# Fitting a helical minibinder to a MarR family regulator

A binding site that mixes hydrophobic side chains with charges of both signs poses a double problem: a partner must cover the nonpolar surface while accommodating groups that are normally solvated by water. The target here, a MarR family DNA-binding transcriptional regulator from Eubacteriales, presents such a site on its helices. All structures and binding effects described here come from computation, and none has been measured.

Target sequence, possibly a single domain: MKKFQPIGDLIFFISKELKTRMDEGLKDRKLGQGQTSTIMAILKLKDTKDLGQDALSREMGINKANTSRNLAKLNQNGFINITPDLNDQRKKQIELTPKAFEEINSISKVLQNIHSDMIEGLSDEELTCTMNTLIKMRDNLCKK

Starting 74-residue minibinder: MSEEEEEIIEEAEEEIEEIEEKMDDPDDPIAALRKIKKLQKKVKNSPSLSEEVRQKALNKAQEVEVLILIKLLF

This is the structural model for those sequences.
């Protein structure tokens, strides 16, 4: 027998639990949230010609000073290498190190566990329907 | 590289590229995740792949999987 809960409480509780599980899974990683977000942005952009401070700032939704600070911490801690681009001296090449990929692997395991737990007992059709419904609710609420 | 190995890698690269192109606004992220998981299984279990090529393909698939999971959950 299911207990009824308001939709807003359900959304808030799920979002909170996702963040709590992510924090718990990564508590022994000595990376701040800004450094983790920066590694993921680099991972997304590394095979594009746009990988640079401006593109990373746009991807993460933060200003360039914060991006620069996050990159400096990652470089200092051995997660990235920053070198001048020989073909364009206005650009710097940013490369993830093996240490960064070890952290990506750890993050992947945490994410896979969270996802697996959340979808237990759900079909693909149920998940797709739920996502589409939530998107519609979001769009309806964002109308003027 | 054998014809079979080349075909498997080419197919894998095409599927990964299709997912990456729609990363910011995926039409069906659940299907994308299932597709990448299926690709990982196929590459992992393919005897015609050299170990170096297999690991490179699996690494790339894992990178894409992490990005999908972040978009799906956060």

The binder has three helices, and the third supplies most of the starting contacts. Each step introduces several mutations into the working design, meaning the best so far, and is compared with it. Mutations always refer to the binder, and target residues are marked as such.

## Helix 3 and its supporting contacts

Step 1 introduces R34→K/E65→K/I70→L, and predicted binding is stronger. K34 preserves the salt bridge to target D124, and L70 touches target M40 and L111 as isoleucine did. K65 only grazes target S108 and Q112. Elsewhere, binder N59 reaches target F101 and binder Q62 gains a hydrogen bond to target S108, although binder D24 loses its salt bridge to target K44. Helix 3 may sit better, but no single mutation can be credited. All three are carried forward.

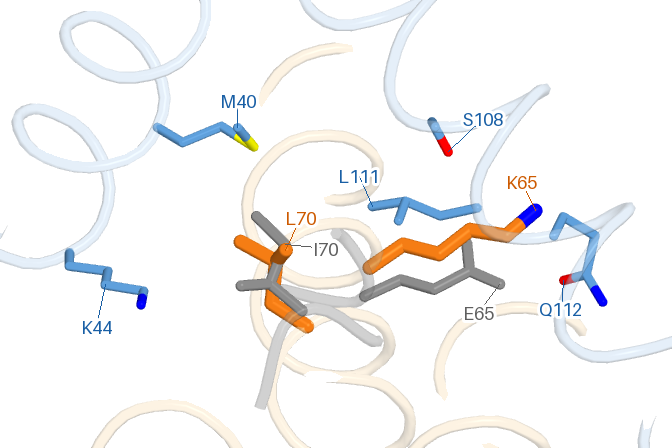
I70→L and E65→K near target M40, S108, L111 and Q112, with old side chains gray, new ones orange and target residues blue. Here and below, any dashes link polar atoms that lie close in one sampled model; only those that persist from model to model count as bonds in the text.

Step 2, K65→R/L73→Y, leaves the modelled interaction about the same. R65 forms a hydrogen bond to target Q112. Y73 forms one to target H115 and exchanges contact with target L111 for L18. Losses elsewhere, including the contact of binder V66 with target I107, may offset these additions. The working design is unchanged.

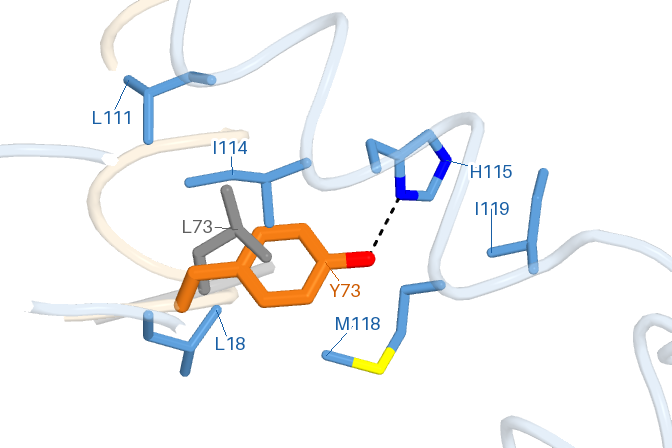
L73→Y among target L18, L111, I114, H115 and M118.

With L67→T/L69→Y/L73→G, step 3 is far inferior by the score. In the working design, L67 lies against target L43 and K44, while L69 and L73 cover the target helix from L111 to M118. The variant cannot be placed reliably, so its contacts are unknown. Lost hydrophobic surface and the low helix propensity of glycine are plausible causes.

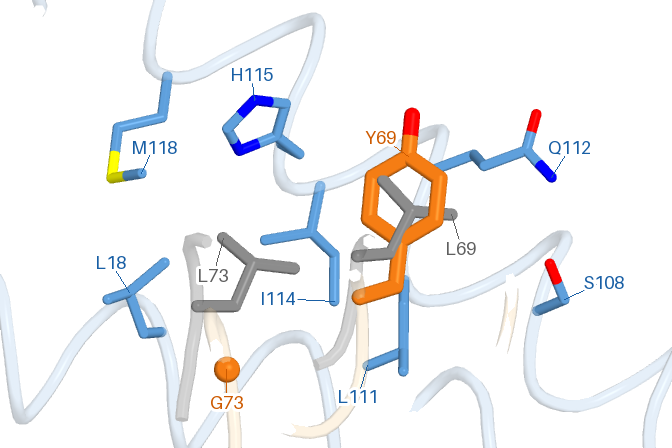
L69→Y and L73→G with target L111, Q112, I114, H115 and M118.

Step 4 makes I30→V/L33→E/E63→K, and predicted binding is much weaker. V30 still meets target L127, and E33 rests against target H115. At position 63, a salt bridge to target K46 gives way to two neighboring positive charges. K63 does pair with target D47, but this apparently fails to compensate. Replacing the hydrophobic L33 with a charged residue may also contribute.

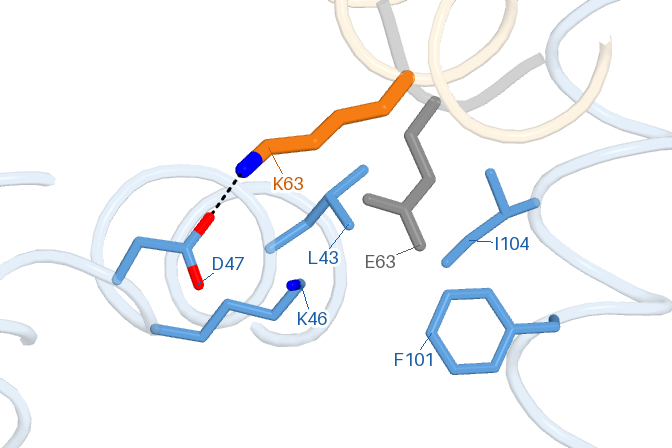
E63→K beside target L43, K46, D47 and F101.

In step 5, E20→K/Q62→T, the modelled interaction gets stronger. Binder E20 sits near the similarly charged target D47, and lysine converts that repulsion into a salt bridge. T62 stays against target N105 but gives up the glutamine's hydrogen bonds to target N105 and S108. The charge reversal is the more obvious explanation, though it is not tested alone. Both mutations enter the working design.

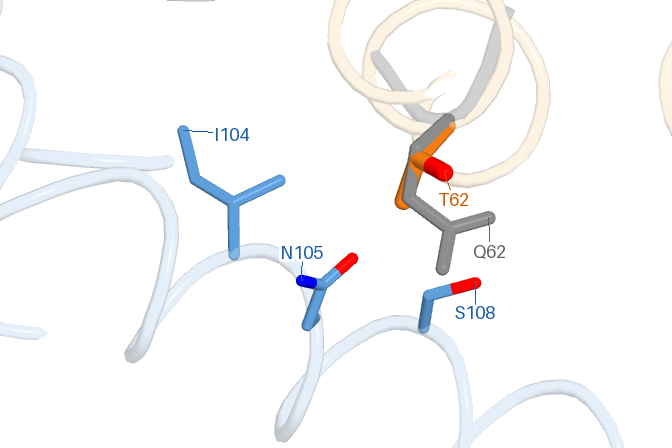
Q62→T next to target I104, N105 and S108.

## The central nonpolar face

Step 6, K37→L/V66→Q, is expected to hurt binding greatly. K37 makes only a glancing contact with target Q112, whereas V66 nestles among target L43, I107 and S108. No dependable model of the new complex emerges. A reasonable inference is that a longer, polar side chain fits poorly in this largely nonpolar space.

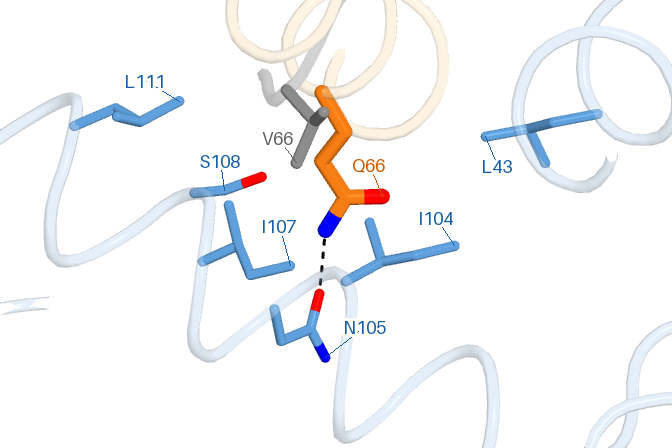
V66→Q amid target L43, I104, I107, S108 and L111.

Step 7 tests E63→D/V66→M and is far inferior by the score. D63 retains the salt bridge to target K46 and the contacts with target L43 and F101. M66 leaves target L43 and extends to target M40 and I104, while binder K65 loses its packing against target Q112. Methionine may be too long here, although the shorter acid at 63 could share the blame.

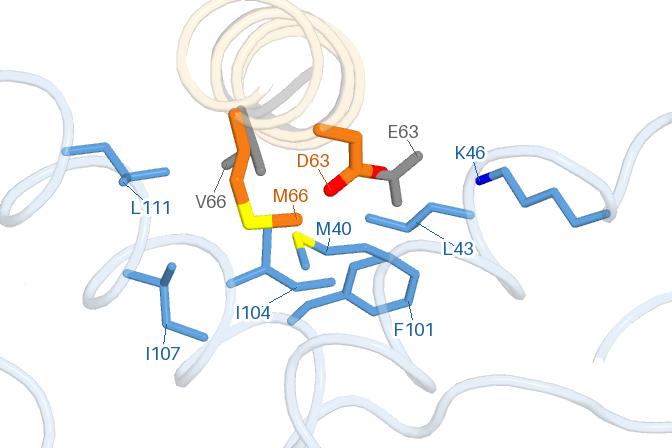
V66→M and E63→D with target M40, L43, K46, F101 and I107.

After D27→E/I36→V/L73→M in step 8, predicted binding is essentially unchanged. Positions 27 and 36 have no persistent contact with the target before or after. M73 keeps the leucine's partners, target L111, I114, H115 and M118, and adds target L18. This patch seems to accept a flexible hydrophobic substitute without rewarding it, and the mutations are not kept.

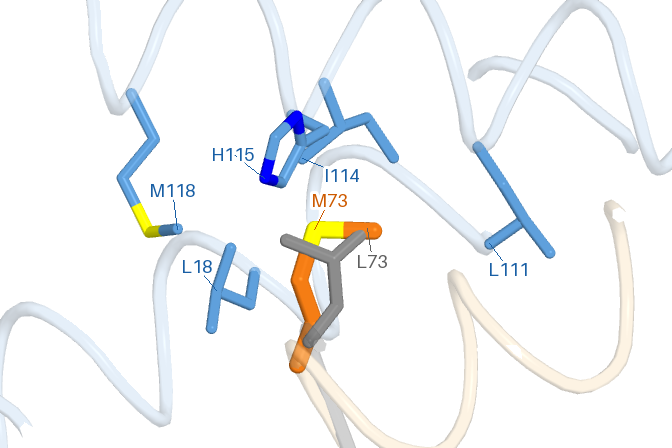
L73→M against target L18, L111, I114, H115 and M118.

Step 9 brings L67→Y/L72→H, and the modelled interaction gets much weaker. Y67 stays beside target K44 but trades target L43 for M40, and H72 loses the leucine's contact with target H115. Binder V66 also parts from target L43. The bulkier ring may disturb the fit around that residue, but its effect cannot be separated from the loss at 72.

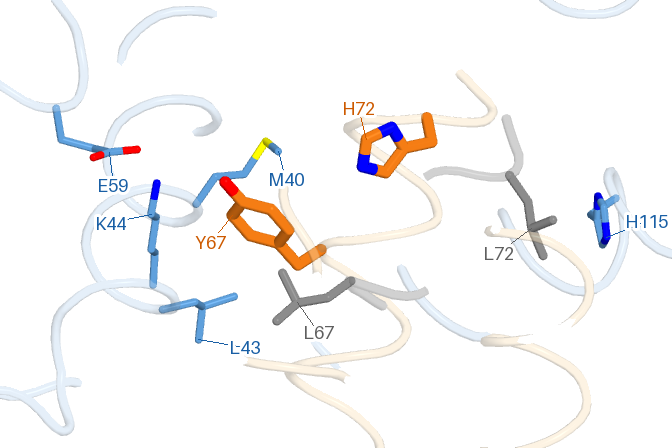
L67→Y and L72→H near target M40, L43, K44 and H115.

For step 10, L33→M/T62→N/E63→K, predicted binding is far weaker. M33 settles against target Q112, and N62 adds hydrogen bonds to target N105 and S108. K63 keeps target L43 but loses both the contact with target F101 and the salt bridge to target K46. Because step 4 shares this charge reversal, it is the leading suspect, and the new hydrogen bonds do not rescue the variant.

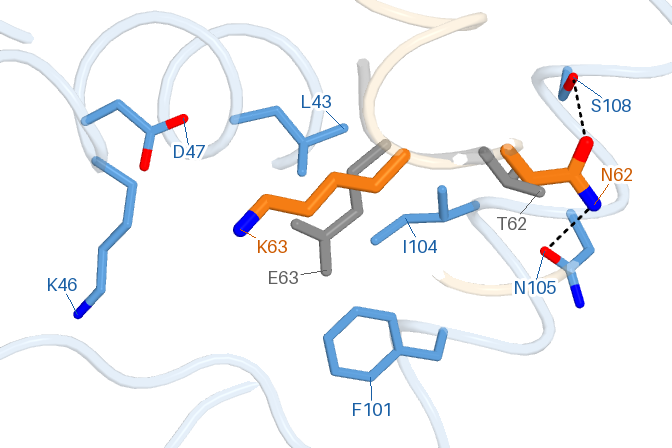
E63→K and T62→N with target L43, K46, F101, N105 and S108.

Step 11, D27→E/L73→M, is about level with the working design by the score. E27 forms no lasting contact, and M73 again adds target L18 to the leucine's contacts. The match with step 8 suggests that the additional mutation at 36 there matters little.

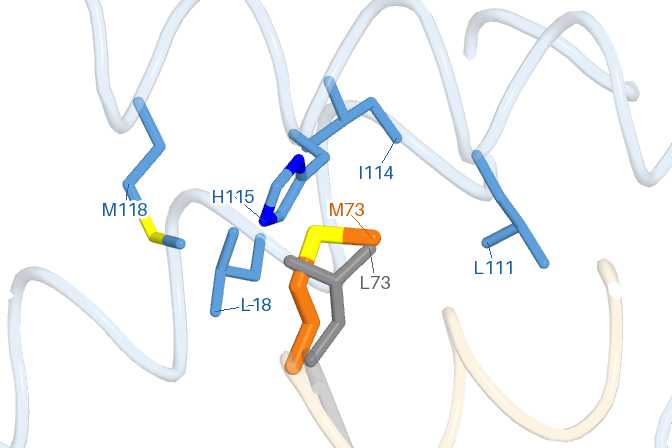
L73→M surrounded by target L18, L111, I114, H115 and M118.

Step 12 combines I9→V/L73→M and is expected neither to help nor to hurt. Neither residue at position 9 engages the target steadily. M73 reaches target L18 but this time loses target M118, so the exact set of partners at 73 appears to have some latitude. The working design retains I9 and L73.

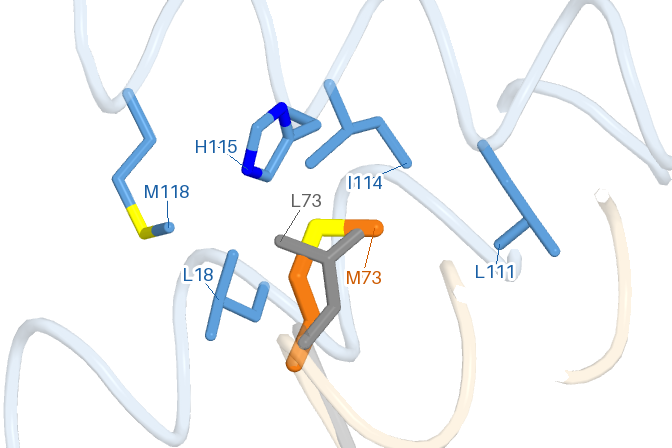
L73→M shown with target L18, L111, I114, H115 and M118.

With T62→S/L67→F/L70→F in step 13, the modelled interaction gets weaker. S62 forms a hydrogen bond to target N105. F67, like the earlier tyrosine, exchanges target L43 for M40, while F70 adds target M22 to M40 and L111. Binder N59 and K65 lose their packing against target F101 and Q112, respectively. The rings may shift the helix, gaining some contacts at the expense of others.

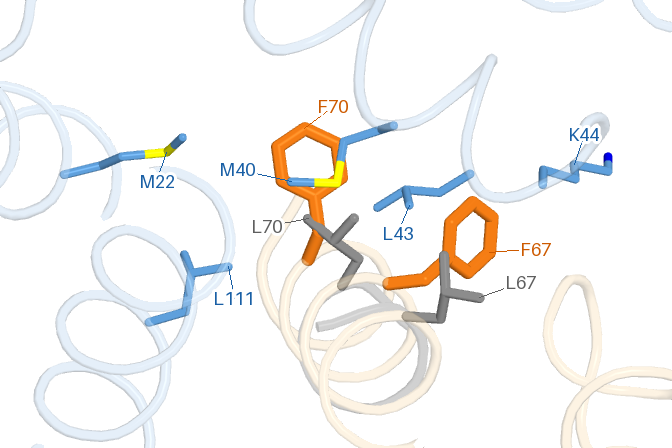
L70→F and L67→F beside target M22, M40, L43, K44 and L111.

Step 14, V66→L/L69→F, is much inferior by the score. L66 keeps the valine's partners and adds target I104, and F69 meets target L111, Q112 and H115 just as leucine does. These local contacts do not explain the drop. Crowding is possible, since packing is lost between binder K65 and target Q112 and between binder F74 and target L111.

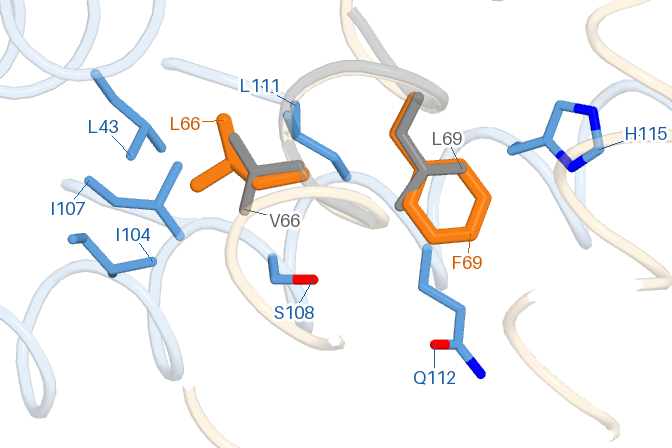
V66→L and L69→F among target L43, I107, L111, Q112 and H115.

## The polar rim and the C-terminal turn

Step 15 introduces K20→R/N59→T/K65→S, and predicted binding is weaker. R20 keeps the salt bridge to target D47 and adds a hydrogen bond to the backbone of target L43, but also approaches the positive target K46. T59 loses target F101, and S65 only brushes target Q112, to which K65 donates a hydrogen bond in the working design. Either the new repulsion or the thinner rim contacts could be responsible.

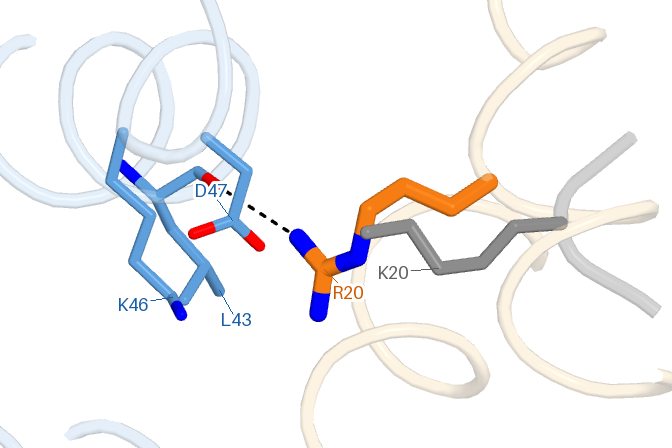
K20→R near target L43, K46 and D47.

The mutations of step 16, K60→T/E63→Q/K65→M, are expected to hurt. T60 removes a positive charge near target K46. Q63 still touches target L43 and F101 but cannot form the salt bridge to target K46, and M65 lies against target Q112 without a hydrogen bond. The lost polar interactions seem to outweigh any relief from repulsion.

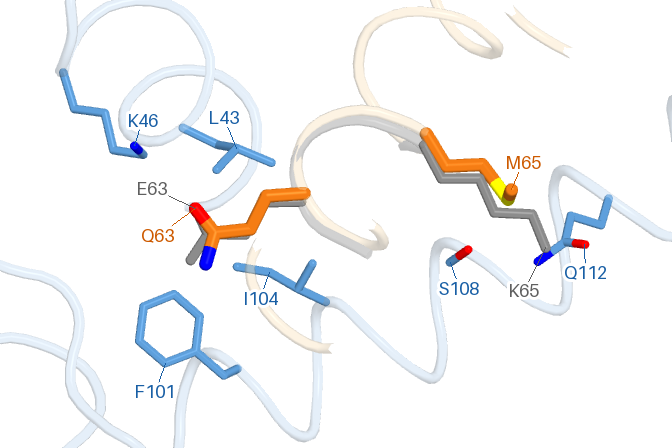
E63→Q and K65→M with target L43, K46, F101 and Q112.

Step 17, D25→T/V43→I/N59→D, makes little difference to predicted binding. Binder positions 25 and 43 have no stable target partner, and D59 touches target F101 as asparagine does. Binder K60 is no longer close to target K46, which suggests that this repulsion is a minor cost. The working design stays as it is.

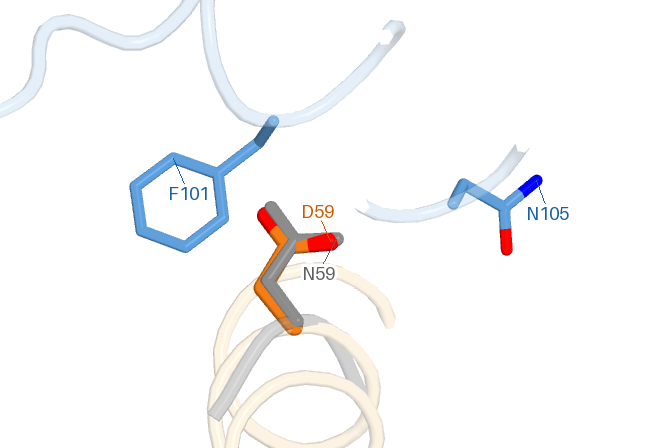
N59→D next to target F101 and N105.

In step 18, D27→N/E63→Q/L70→I is inferior by the score. Position 27 remains without a steady contact, and I70 keeps target M40 and L111. As in step 16, Q63 preserves the nonpolar contacts but forfeits the salt bridge to target K46. This again points to the charge at 63, although returning to isoleucine at 70 may undo part of the gain from step 1.

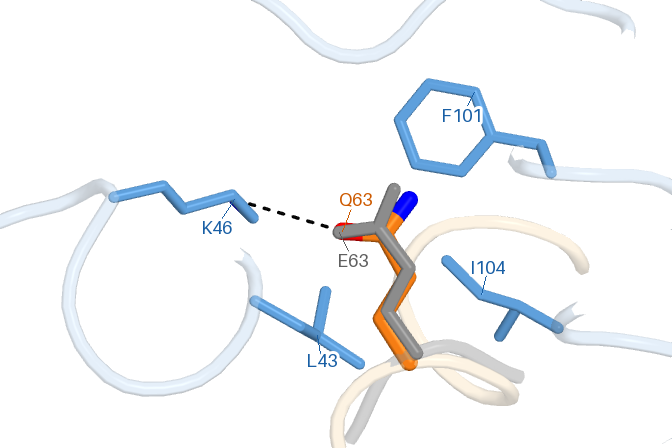
E63→Q beside target L43, K46, F101 and I104.

Step 19 makes I30→G/L70→P/L73→V, and the modelled interaction gets far weaker. G30 loses target L127, P70 loses target M40, and V73 loses target L111 and M118 while gaining L18. Proline also lacks the backbone amide hydrogen used in helical hydrogen bonding, so distortion of helix 3 probably compounds the reduced coverage.

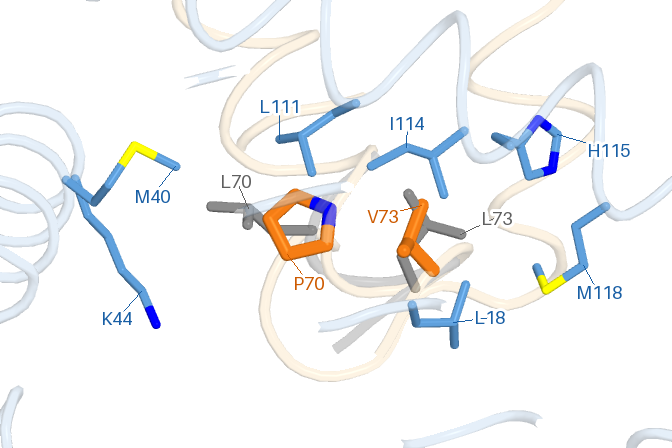
L73→V and L70→P with target L18, M40, L111, H115 and M118.

## What this target wants from a binder

The best design overall comes from step 5 and carries E20→K/R34→K/Q62→T/E65→K/I70→L relative to the start. It is superior to the starting design by the score, and its interface is predicted with confidence.

Final sequence: MSEEEEEIIEEAEEEIEEIKEKMDDPDDPIAALKKIKKLQKKVKNSPSLSEEVRQKALNKATEVKVLILLKLLF

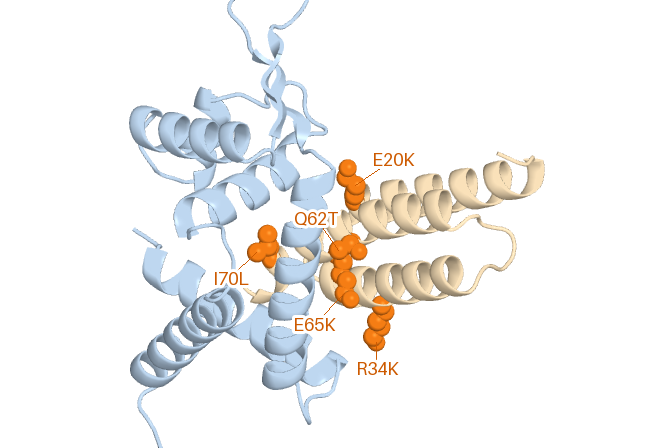
The whole final complex, with the target pale blue, the binder pale orange and side chains that differ from the start as orange spheres.

The predictions favor a closely fitted hydrophobic face on helix 3. The small V66 sits among target L43, I107 and S108. Leucines at 67, 69 and 70 cover target M40, L43, L111 and their neighbors, while binder L72, L73 and F74 extend the face toward target L18, H115 and M118. Position 73 has some freedom, since variants with methionine or tyrosine there fare about as well as the working design.

Around this face, the predictions favor complementary charges: glutamate at 63 for target K46, lysine at 20 for target D47, and a basic residue at 34 for target D124. Binder K65 adds a hydrogen bond to target Q112, and binder I30 a nonpolar contact with target L127. Threonine suffices at 62 without hydrogen bonds to the target.

The predictions disfavor variants with larger or polar residues at 66, aromatic rings at 67, 69 or 70, a neutral or positive residue at 63, or glycine or proline in the contacting helices. Because the mutations come in groups, these position-specific preferences remain inferences. Additional contacts alone often bring no predicted gain, and preserving fit and charge pairing appears to matter more.